The target is the capsular polysaccharide assembling protein CapF C-terminal domain-containing protein from Bacteroidota.

Target sequence: MKITPLDSFSRDDRGYISEYTHERTGQHLIVFSKAGAVRGGHYHKGLSPSKDPEITILLSGTCTFTWRLAGELDSQSAQVVAPARVEVPPGVWHALYADTDTSFIEMNSLDEHVADTFYEE

Starting nanobody binder, numbered sequentially rather than by an antibody scheme: QVQLQESGGGLVEAGGSLRLSCLGSGLTDDIIYVGWFRQAPGKEREFVASIIISTGTTNYADSVKGRFTISRDNAKNTVYLQMSSLKPEDTAVYYCAGLTRSYYPVWGQGTQVTVSS

Structure prediction before any mutation:
């Protein structure tokens, strides 16, 4: 589990500009979450290359990210403030709580998400 | 409680055609995406084709473009995979998968397709 703040190289009264590394081609998901929404509550097995690791770019807002090894009880949490890059390796259960309205890009297609998303029982 | 069931699999000669069906029961109006995936013995499961229910937007794996067509019959709550120009390499168990409005994948049990040379 890796959270990397993205440095702003331009910041003024209009806002900021930051870069992220273009690592994957094809379709990416764009996700908007209203404050209070929960996303995830699942893990991936690395069956898709785009889920080893899963890469999320938080574009706006603030969320609380909770994670643990799948099948284990002890979890960790961190608040993530945009702009940031979040990497989730396979076997890591994770959930995102939107502290504010948030937008993010997930560097995978919907097909890849369906193929490699699992829920614990 | 969405459940998916595949049908239409079987044995077919190379160059032939089959149509697979994916039928949802109960709460199918909660499904926003349907995809077909296949798994051959000793290989990983691979994407075949998908359709977004609301827009009709389709996507295909390169290996099946021009030979397979995914479609939906709104009246029957069924998604079809029309397979044409079948090759021995298409031999696999074919699975349909749906994505619910809550972003939760649901999988069918699979149907065997065998293409003989």
């Amino acid at each position: 589990m890796k959270i990397t703040p993205l440095d702003s190289f331009s910041r003024d009264d209009r806002g900021y500009i930051s870069e992220y590394t273009h690592e994957r081609t094809g379709q990416h998901l764009i996700v908007f979450s209203k404050a209070g929404a929960v996303r995830g509550g699942h893990y991936h097995k690395g069956l898709s290359p785009s889920k080893d690791p899963e890469i999320t770019i938080l574009l706006s807002g603030t969320c609380t990210f909770t994670w643990r090894l799948a099948g284990e009880l002890d979890s960790q949490s961190a608040q993530v403030v945009a702009p940031a890059r979040v990497e989730v390796p396979p076997g890591v259960w994770h959930a995102l709580y939107a502290d504010t309205d948030t937008s993010f890009i997930e560097m995978n297609s919907l097909d890849e998400h369906v193929a490699d998303t699992f829920y614990e029982e | 409680q969405v459940q998916l069931q595949e049908s239409g699999g079987g044995l077919v000669e190379a160059g032939g055609s089959l149509r697979l069906s994916c039928l949802g029961s109960g709460l199918t109006d909660d499904i926003i995406y349907v995809g077909w995936f296949r798994q051959a013995p000793g290989k990983e499961r691979e994407f075949v084709a998908s359709i977004i229910i609301s827009t009709g937007t389709t996507n295909y794996a390169d290996s099946v473009k021009g030979r397979f067509t995914i479609s939906r019959d709104n009246a029957k709550n069924t998604v079809y995979l029309q397979m044409s120009s079948l090759k021995p390499e298409d031999t696999a168990v074919y699975y349909c998968a749906g994505l619910t409005r809550s972003y939760y994948p649901v999988w069918g049990q699979g149907t065997q397709v065998t293409v003989s040379s």

All structures and effects on binding described here are computed estimates that no experiment has tested.

## Variant 1

What does Y104W, in the binder's CDR3 loop, do to the starting design, which is the first reference?

Prediction: The modelled interaction gets much weaker. Binder Y104 rests against target Y119, but with tryptophan the binder has no reliable placement on the target. The larger double ring may be hard to accommodate here.

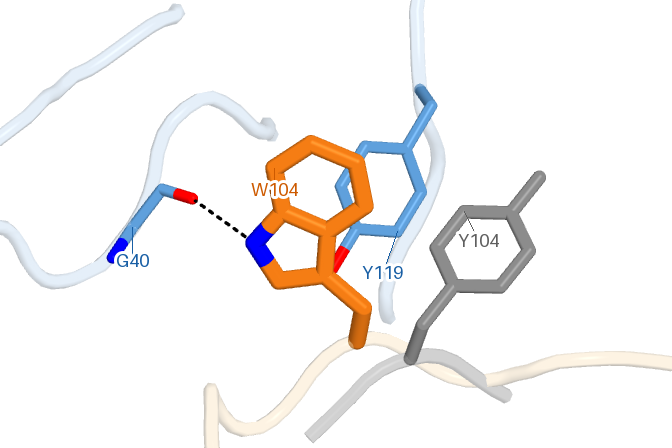
Y104W near target G40 and Y119, with the old side chain in gray, the new one in orange and target residues in blue. The close-ups each come from a single predicted structure, whose polar contacts are dashed; the description keeps to bonds found in a majority of the models.

## Variant 2

How does the binder fare with Y33S in CDR1?

Prediction: It is predicted to bind far worse. Binder Y33 lies against target L110, D111 and V114 and hydrogen-bonds to D111. Serine keeps a hydroxyl but lacks the ring's reach and nonpolar surface, which may be why no clear binding arrangement emerges.

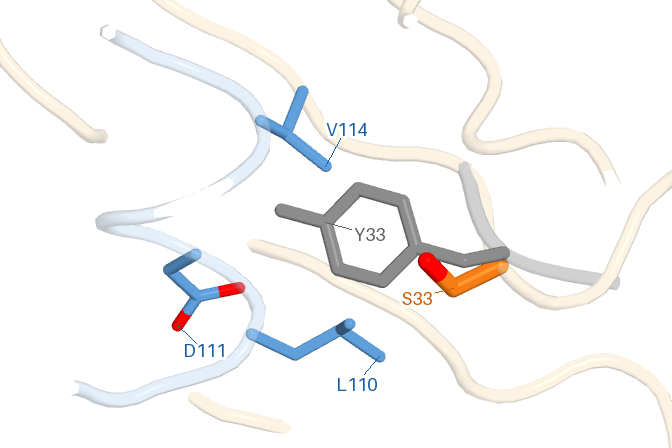
Y33S laid onto the reference pose, with target L110, D111 and V114.

## Variant 3

What happens with Y104L in CDR3?

Prediction: Predicted binding is about the same, and the reference is unchanged. Leucine touches target Y119 just as the tyrosine does, suggesting that this contact needs neither an aromatic ring nor a hydroxyl.

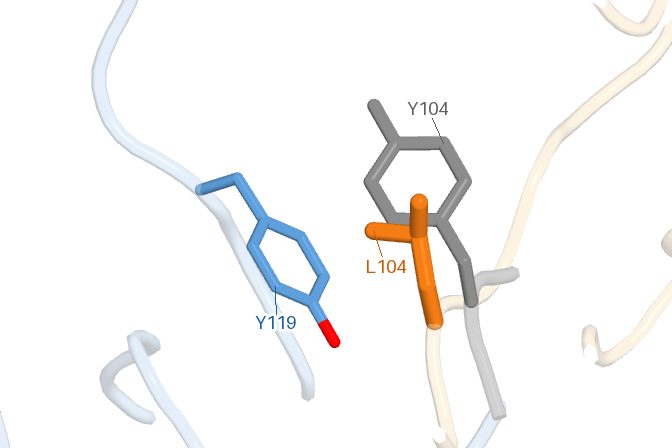
Y104L beside target Y119.

## Variant 4

What is the effect of S50Y in CDR2?

Prediction: The edit is predicted to impair binding severely. Binder S50 hydrogen-bonds to target D111, as do binder Y33 and N59. Tyrosine carries its hydroxyl much farther from the backbone and may crowd this polar cluster. The variant has no well-defined position on the target.

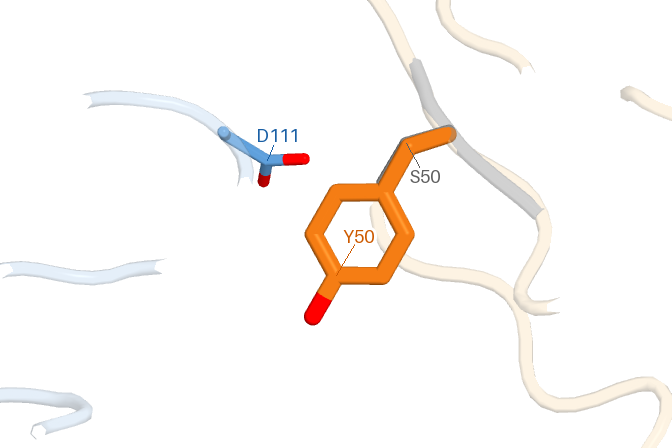
S50Y laid onto the reference pose, with target D111.

## Variant 5

How do Y33L in CDR1 and L99I and Y104F in CDR3 work together?

Prediction: Predicted binding is much weaker. In the reference, binder Y33 and L99 both meet target L110 and V114, while binder Y104 meets target Y119. The replacements are all hydrophobic, yet the complex becomes uncertain. Leucine cannot make Y33's hydrogen bond to target D111, though that is only one possible cause.

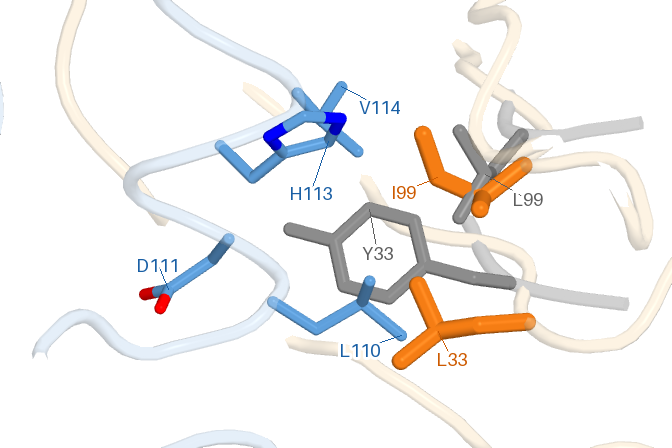
Y33L and L99I with target L110, D111, H113 and V114.

## Variant 6

What follows from Y33K in CDR1 with L99Y and P105I in CDR3?

Prediction: The combination is predicted to diminish binding sharply. All three original residues touch target V114, and binder P105 also reaches target T117. Lysine could in principle pair with target D111, but no dependable complex forms to show this. The loss cannot be assigned to any one edit.

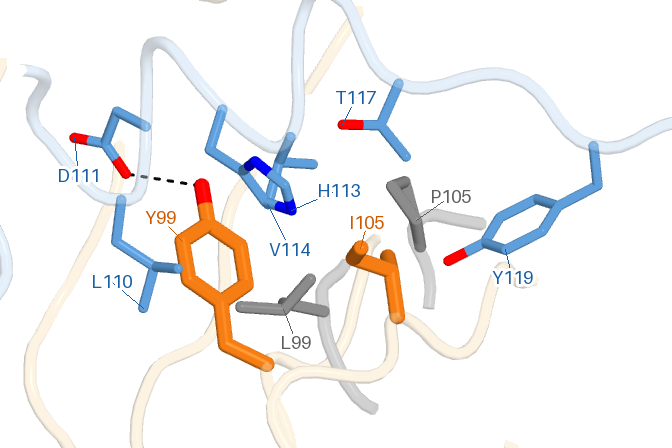
L99Y and P105I with target L110, D111, H113, V114, T117 and Y119.

## Variant 7

What does Y104F in CDR3 do alone?

Prediction: The binder is predicted to bind much worse. Removing only the hydroxyl from the ring that meets target Y119 leaves the binder's placement unresolved. The contacts do not explain this, since leucine also lacks a hydroxyl and is tolerated. This edit could by itself account for the outcome of variant 5.

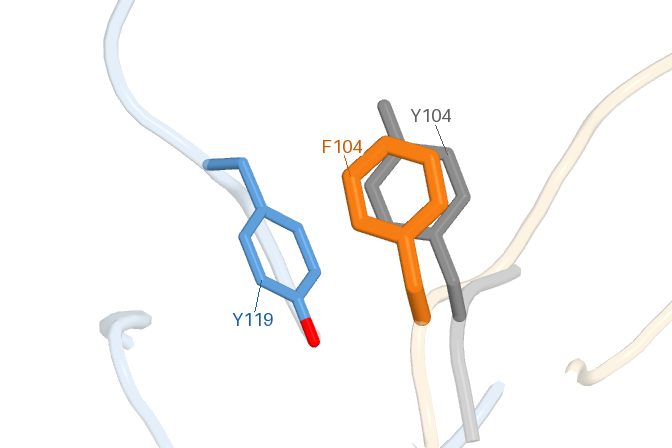
Y104F beside target Y119.

## Variant 8

How does the binder respond to Y33Q in CDR1 with A97T and L99Q in CDR3?

Prediction: The modelled interaction gets far weaker, with no settled binding geometry. Binder Y33 and L99 cover target L110 and V114 in the reference, and binder A97 only grazes V114. Polar replacements probably suit this nonpolar patch poorly, although their separate effects are unknown here.

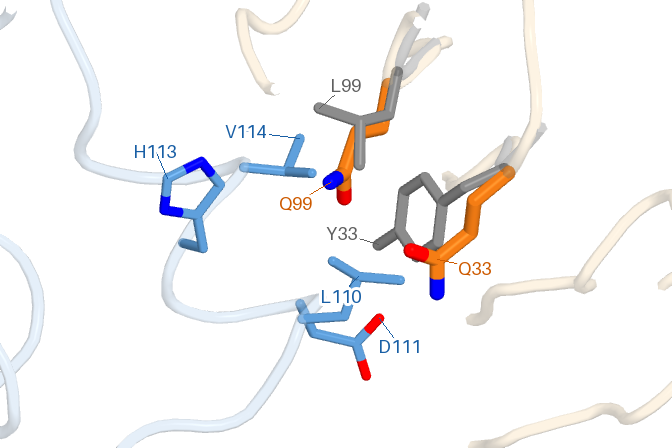
Y33Q and L99Q laid onto the reference pose, with target L110, D111, H113 and V114.

## Variant 9

What comes of combining L99I, Y103L and Y104F, all in CDR3?

Prediction: These edits are predicted to impair binding greatly. Binder L99 and Y103 normally share target L110, and binder Y104 lies on target Y119, but none of the new residues can be placed with confidence. Because Y104F alone causes a large predicted loss, this says little about the other two edits.

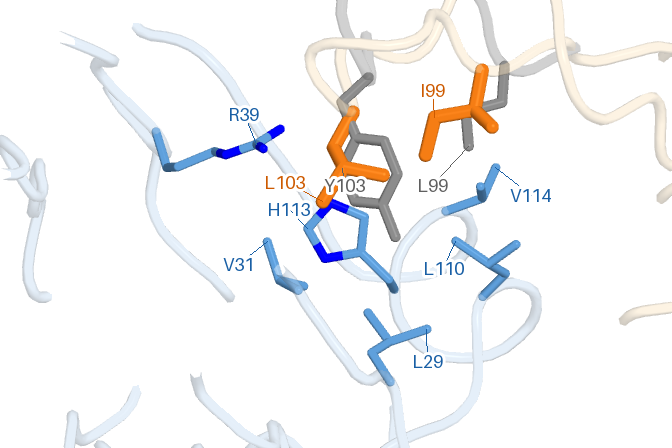
Y103L and L99I with target L29, V31, R39, L110, H113 and V114.

## Variant 10

What about S50N and N59D in CDR2 together with Y104G in CDR3?

Prediction: Predicted binding is weaker, and the arrangement of the complex is unclear. Binder S50 and N59 both hydrogen-bond to target D111, so an aspartate at 59 may bring like charges together. Glycine also removes the side chain that meets target Y119. Any of the edits could contribute.

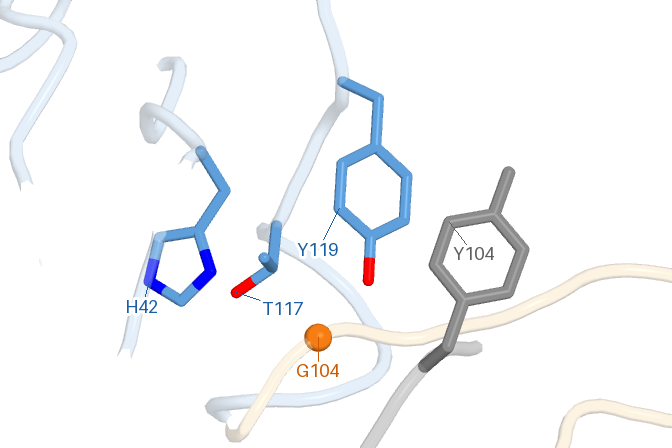
Y104G with target H42, T117 and Y119.

## Variant 11

How does L99Q in CDR3 fare by itself?

Prediction: It is predicted to diminish binding greatly. Binder L99 nestles against target L110 and V114, whereas the glutamine variant finds no convincing fit. A polar amide is probably a poor partner for these hydrocarbon side chains.

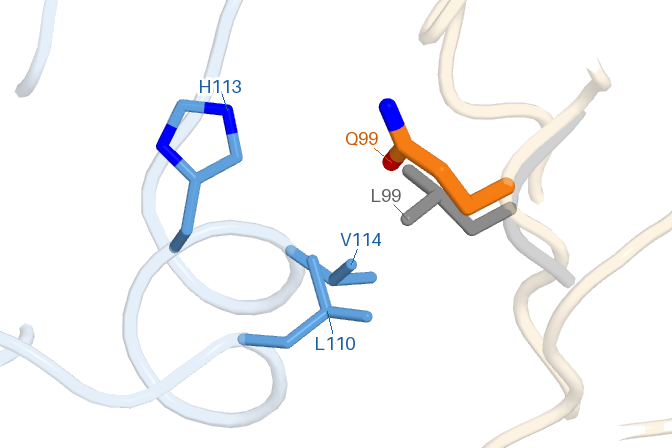
L99Q with target L110, H113 and V114.

## Variant 12

What results from Y33T in CDR1, N59H in CDR2 and P105Q in CDR3?

Prediction: The binder is predicted to bind far worse and has no consistent placement. The edits replace binder Y33 and N59, both hydrogen-bond partners of target D111, and binder P105, which sits against target V114 and T117. Threonine may share serine's lack of reach at 33, but the effects cannot be separated.

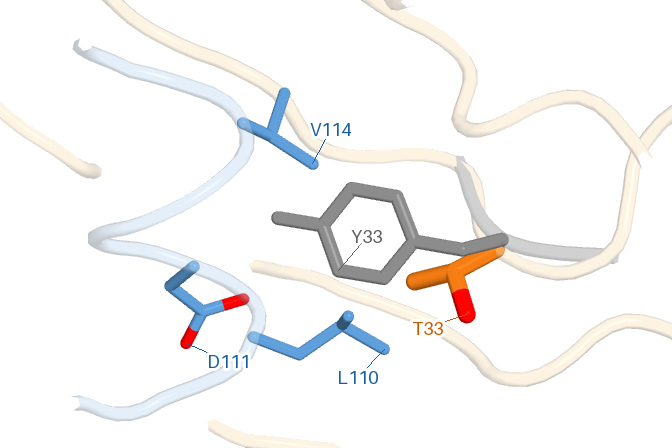
Y33T laid onto the reference pose, with target L110, D111 and V114.

## Variant 13

What does L99F in CDR3 change?

Prediction: The modelled interaction gets much weaker. Phenylalanine keeps the hydrophobic character of the leucine that touches target L110 and V114, but the complex is no longer well determined. Taken with L99Q, this suggests that size and shape matter here as well as polarity.

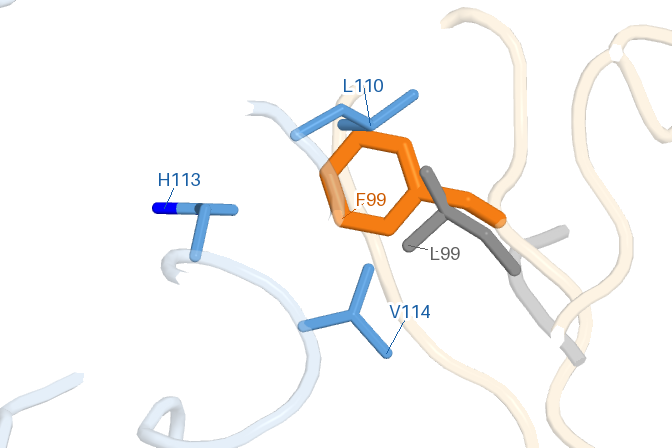
L99F with target L110, H113 and V114.

## Variant 14

How does the binder do with Y104M in CDR3?

Prediction: The edit is predicted to improve binding, and this variant becomes the reference. Methionine keeps the contact with target Y119. Its flexible, sulfur-containing chain may settle well against that ring, though the contact partner is unchanged and does not itself explain the gain.

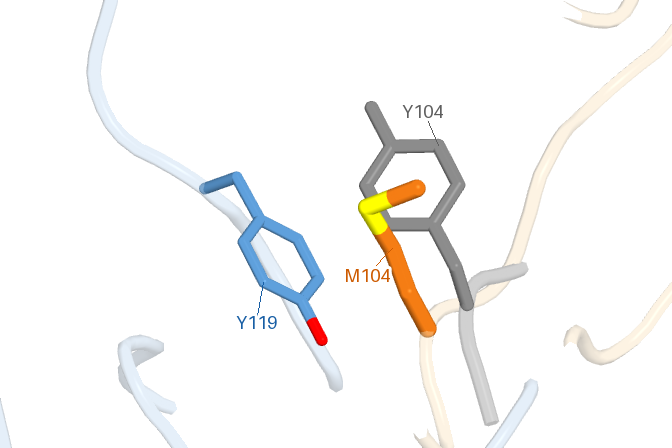
Y104M beside target Y119.

## Variant 15

With M104 in place, what do Y33H in CDR1 and L99G and P105G in CDR3 do?

Prediction: Predicted binding is far weaker, with no trustworthy placement. The edits shrink or remove binder side chains that cover target L110, D111, V114 and T117. The glycines may also loosen CDR3, and histidine may not reproduce tyrosine's hydrogen bond to target D111.

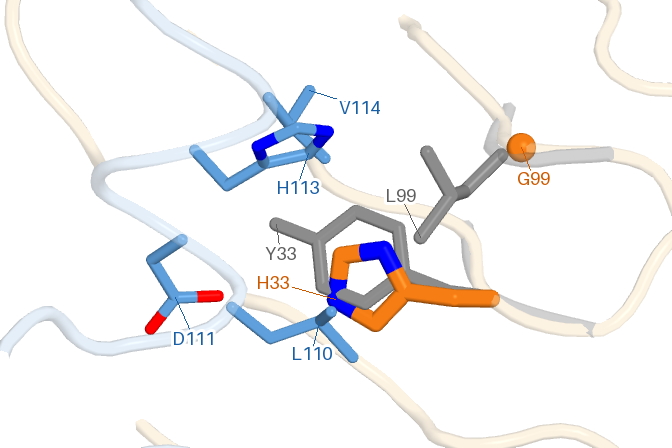
Y33H and L99G laid onto the reference pose, with target L110, D111, H113 and V114.

## Variant 16

What is the effect of P105I alone in CDR3?

Prediction: It is predicted to boost binding greatly, and the new reference carries both M104 and I105. Isoleucine keeps proline's contacts with target V114 and T117 and adds a backbone hydrogen bond to target Y119. Unlike proline, it has a backbone NH to donate, which may explain the gain.

The loop appears to readjust: binder L99 loses contact with target V114, and binder Y103 loses backbone hydrogen bonds that the previous reference makes to target H113 and Y119. P105I is also part of variant 6, where the accompanying edits probably mask its benefit.

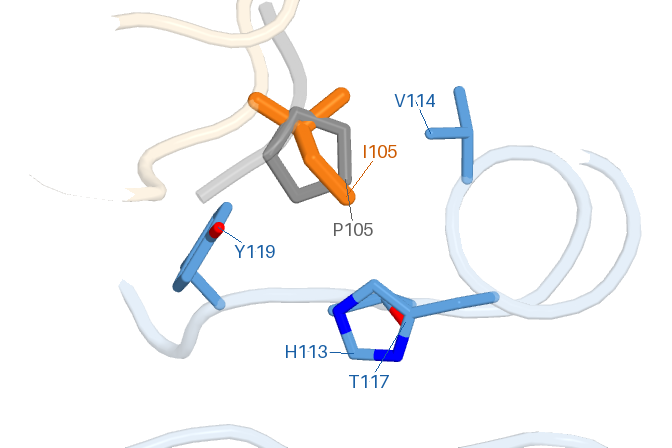
P105I with target H113, V114, T117 and Y119.

## Variant 17

What happens when T100L, Y103F and M104Y are made together in CDR3?

Prediction: The modelled interaction gets stronger, and all three edits pass into the reference. Binder F103 keeps the tyrosine's contacts with target L110 and H113 and also reaches target L29, so a less polar ring may suit this spot. The restored binder Y104 touches target Y119 as methionine does, and binder position 100 has no lasting target contact before or after.

In the binder's framework, R45 gains a hydrogen bond to the backbone of target A115 and a contact with target F118. No single edit can take the credit.

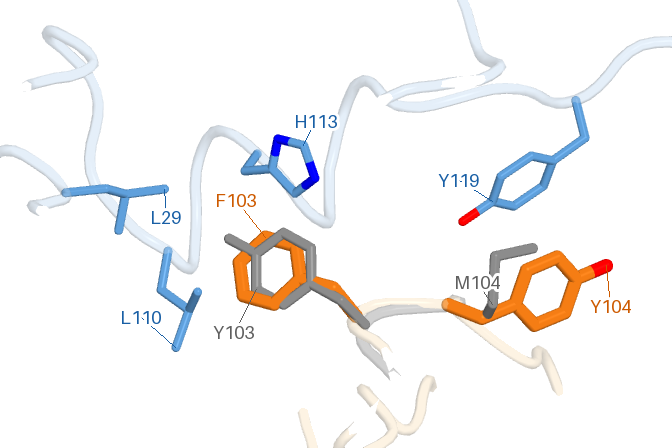
Y103F and M104Y with target L29, L110, H113 and Y119.

## Variant 18

How do S50H in CDR2 and Y104F and I105M in CDR3 compare with that reference?

Prediction: The variant is predicted to bind much worse, so the reference stays. Binder H50 keeps the hydrogen bond to target D111 and also presses against that residue, and binder F104 still meets target Y119. Binder M105 retains isoleucine's interactions and adds packing against target Y119, while binder F103 loses target L29.

These contacts do not readily explain so large a drop. Y104F and a bulky residue at 50 are both suspects, given variants 7 and 4.

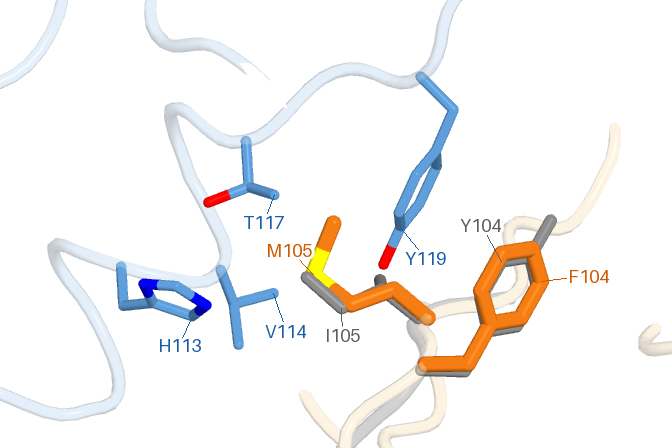
I105M and Y104F with target H113, V114, T117 and Y119.

## What the target wants from a binder

The best design overall is variant 17, which differs from the start by T100L, Y103F and P105I. It is predicted to bind far better than the starting design, with a confidently modelled interface.

Final sequence: QVQLQESGGGLVEAGGSLRLSCLGSGLTDDIIYVGWFRQAPGKEREFVASIIISTGTTNYADSVKGRFTISRDNAKNTVYLQMSSLKPEDTAVYYCAGLLRSFYIVWGQGTQVTVSS

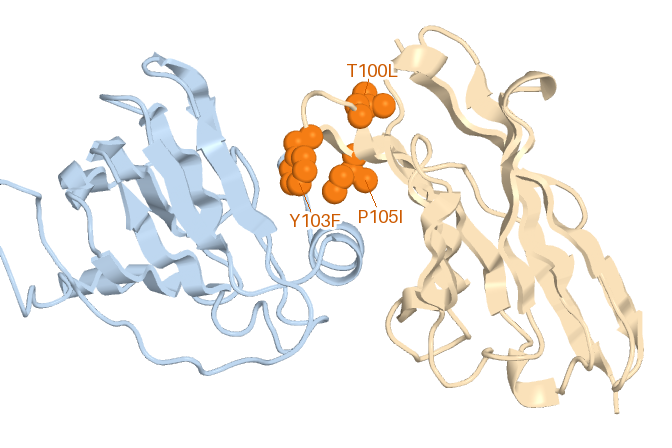
The whole final complex, with the target in pale blue, the binder in pale orange and side chains that differ from the start as orange spheres.

The predictions favor a binder that covers the nonpolar side chains of the target's helix, L110 and V114, while hydrogen-bonding to target D111. Tyrosine at binder position 33 does both, supported at D111 by the small, neutral S50 and N59. The binder's framework extends the interface: F37 and W107 meet target V114, F47 meets target D111, R45 engages target A115 and F118, and E44 touches target L47. These framework positions are never edited, so their preferences are unknown.

In the binder's CDR3, the clearest predicted gain comes from isoleucine at 105, which offers a hydrophobic side chain to target V114 and T117 and a backbone hydrogen bond to target Y119. Phenylalanine at 103 fits against target L29, L110 and H113, although it and L100 are supported only as part of a combination. At 104, facing target Y119, methionine is favored over tyrosine in the starting design and leucine is tolerated, while tyrosine serves in the best design. Leucine is the supported choice at 99, even though it is not among the final design's main contacts.

The predictions argue against shrinking binder Y33, adding bulk at 50, using glutamine or phenylalanine at 99, and using tryptophan or phenylalanine at 104. With weaker evidence, they also discourage placing an acidic side chain next to target D111.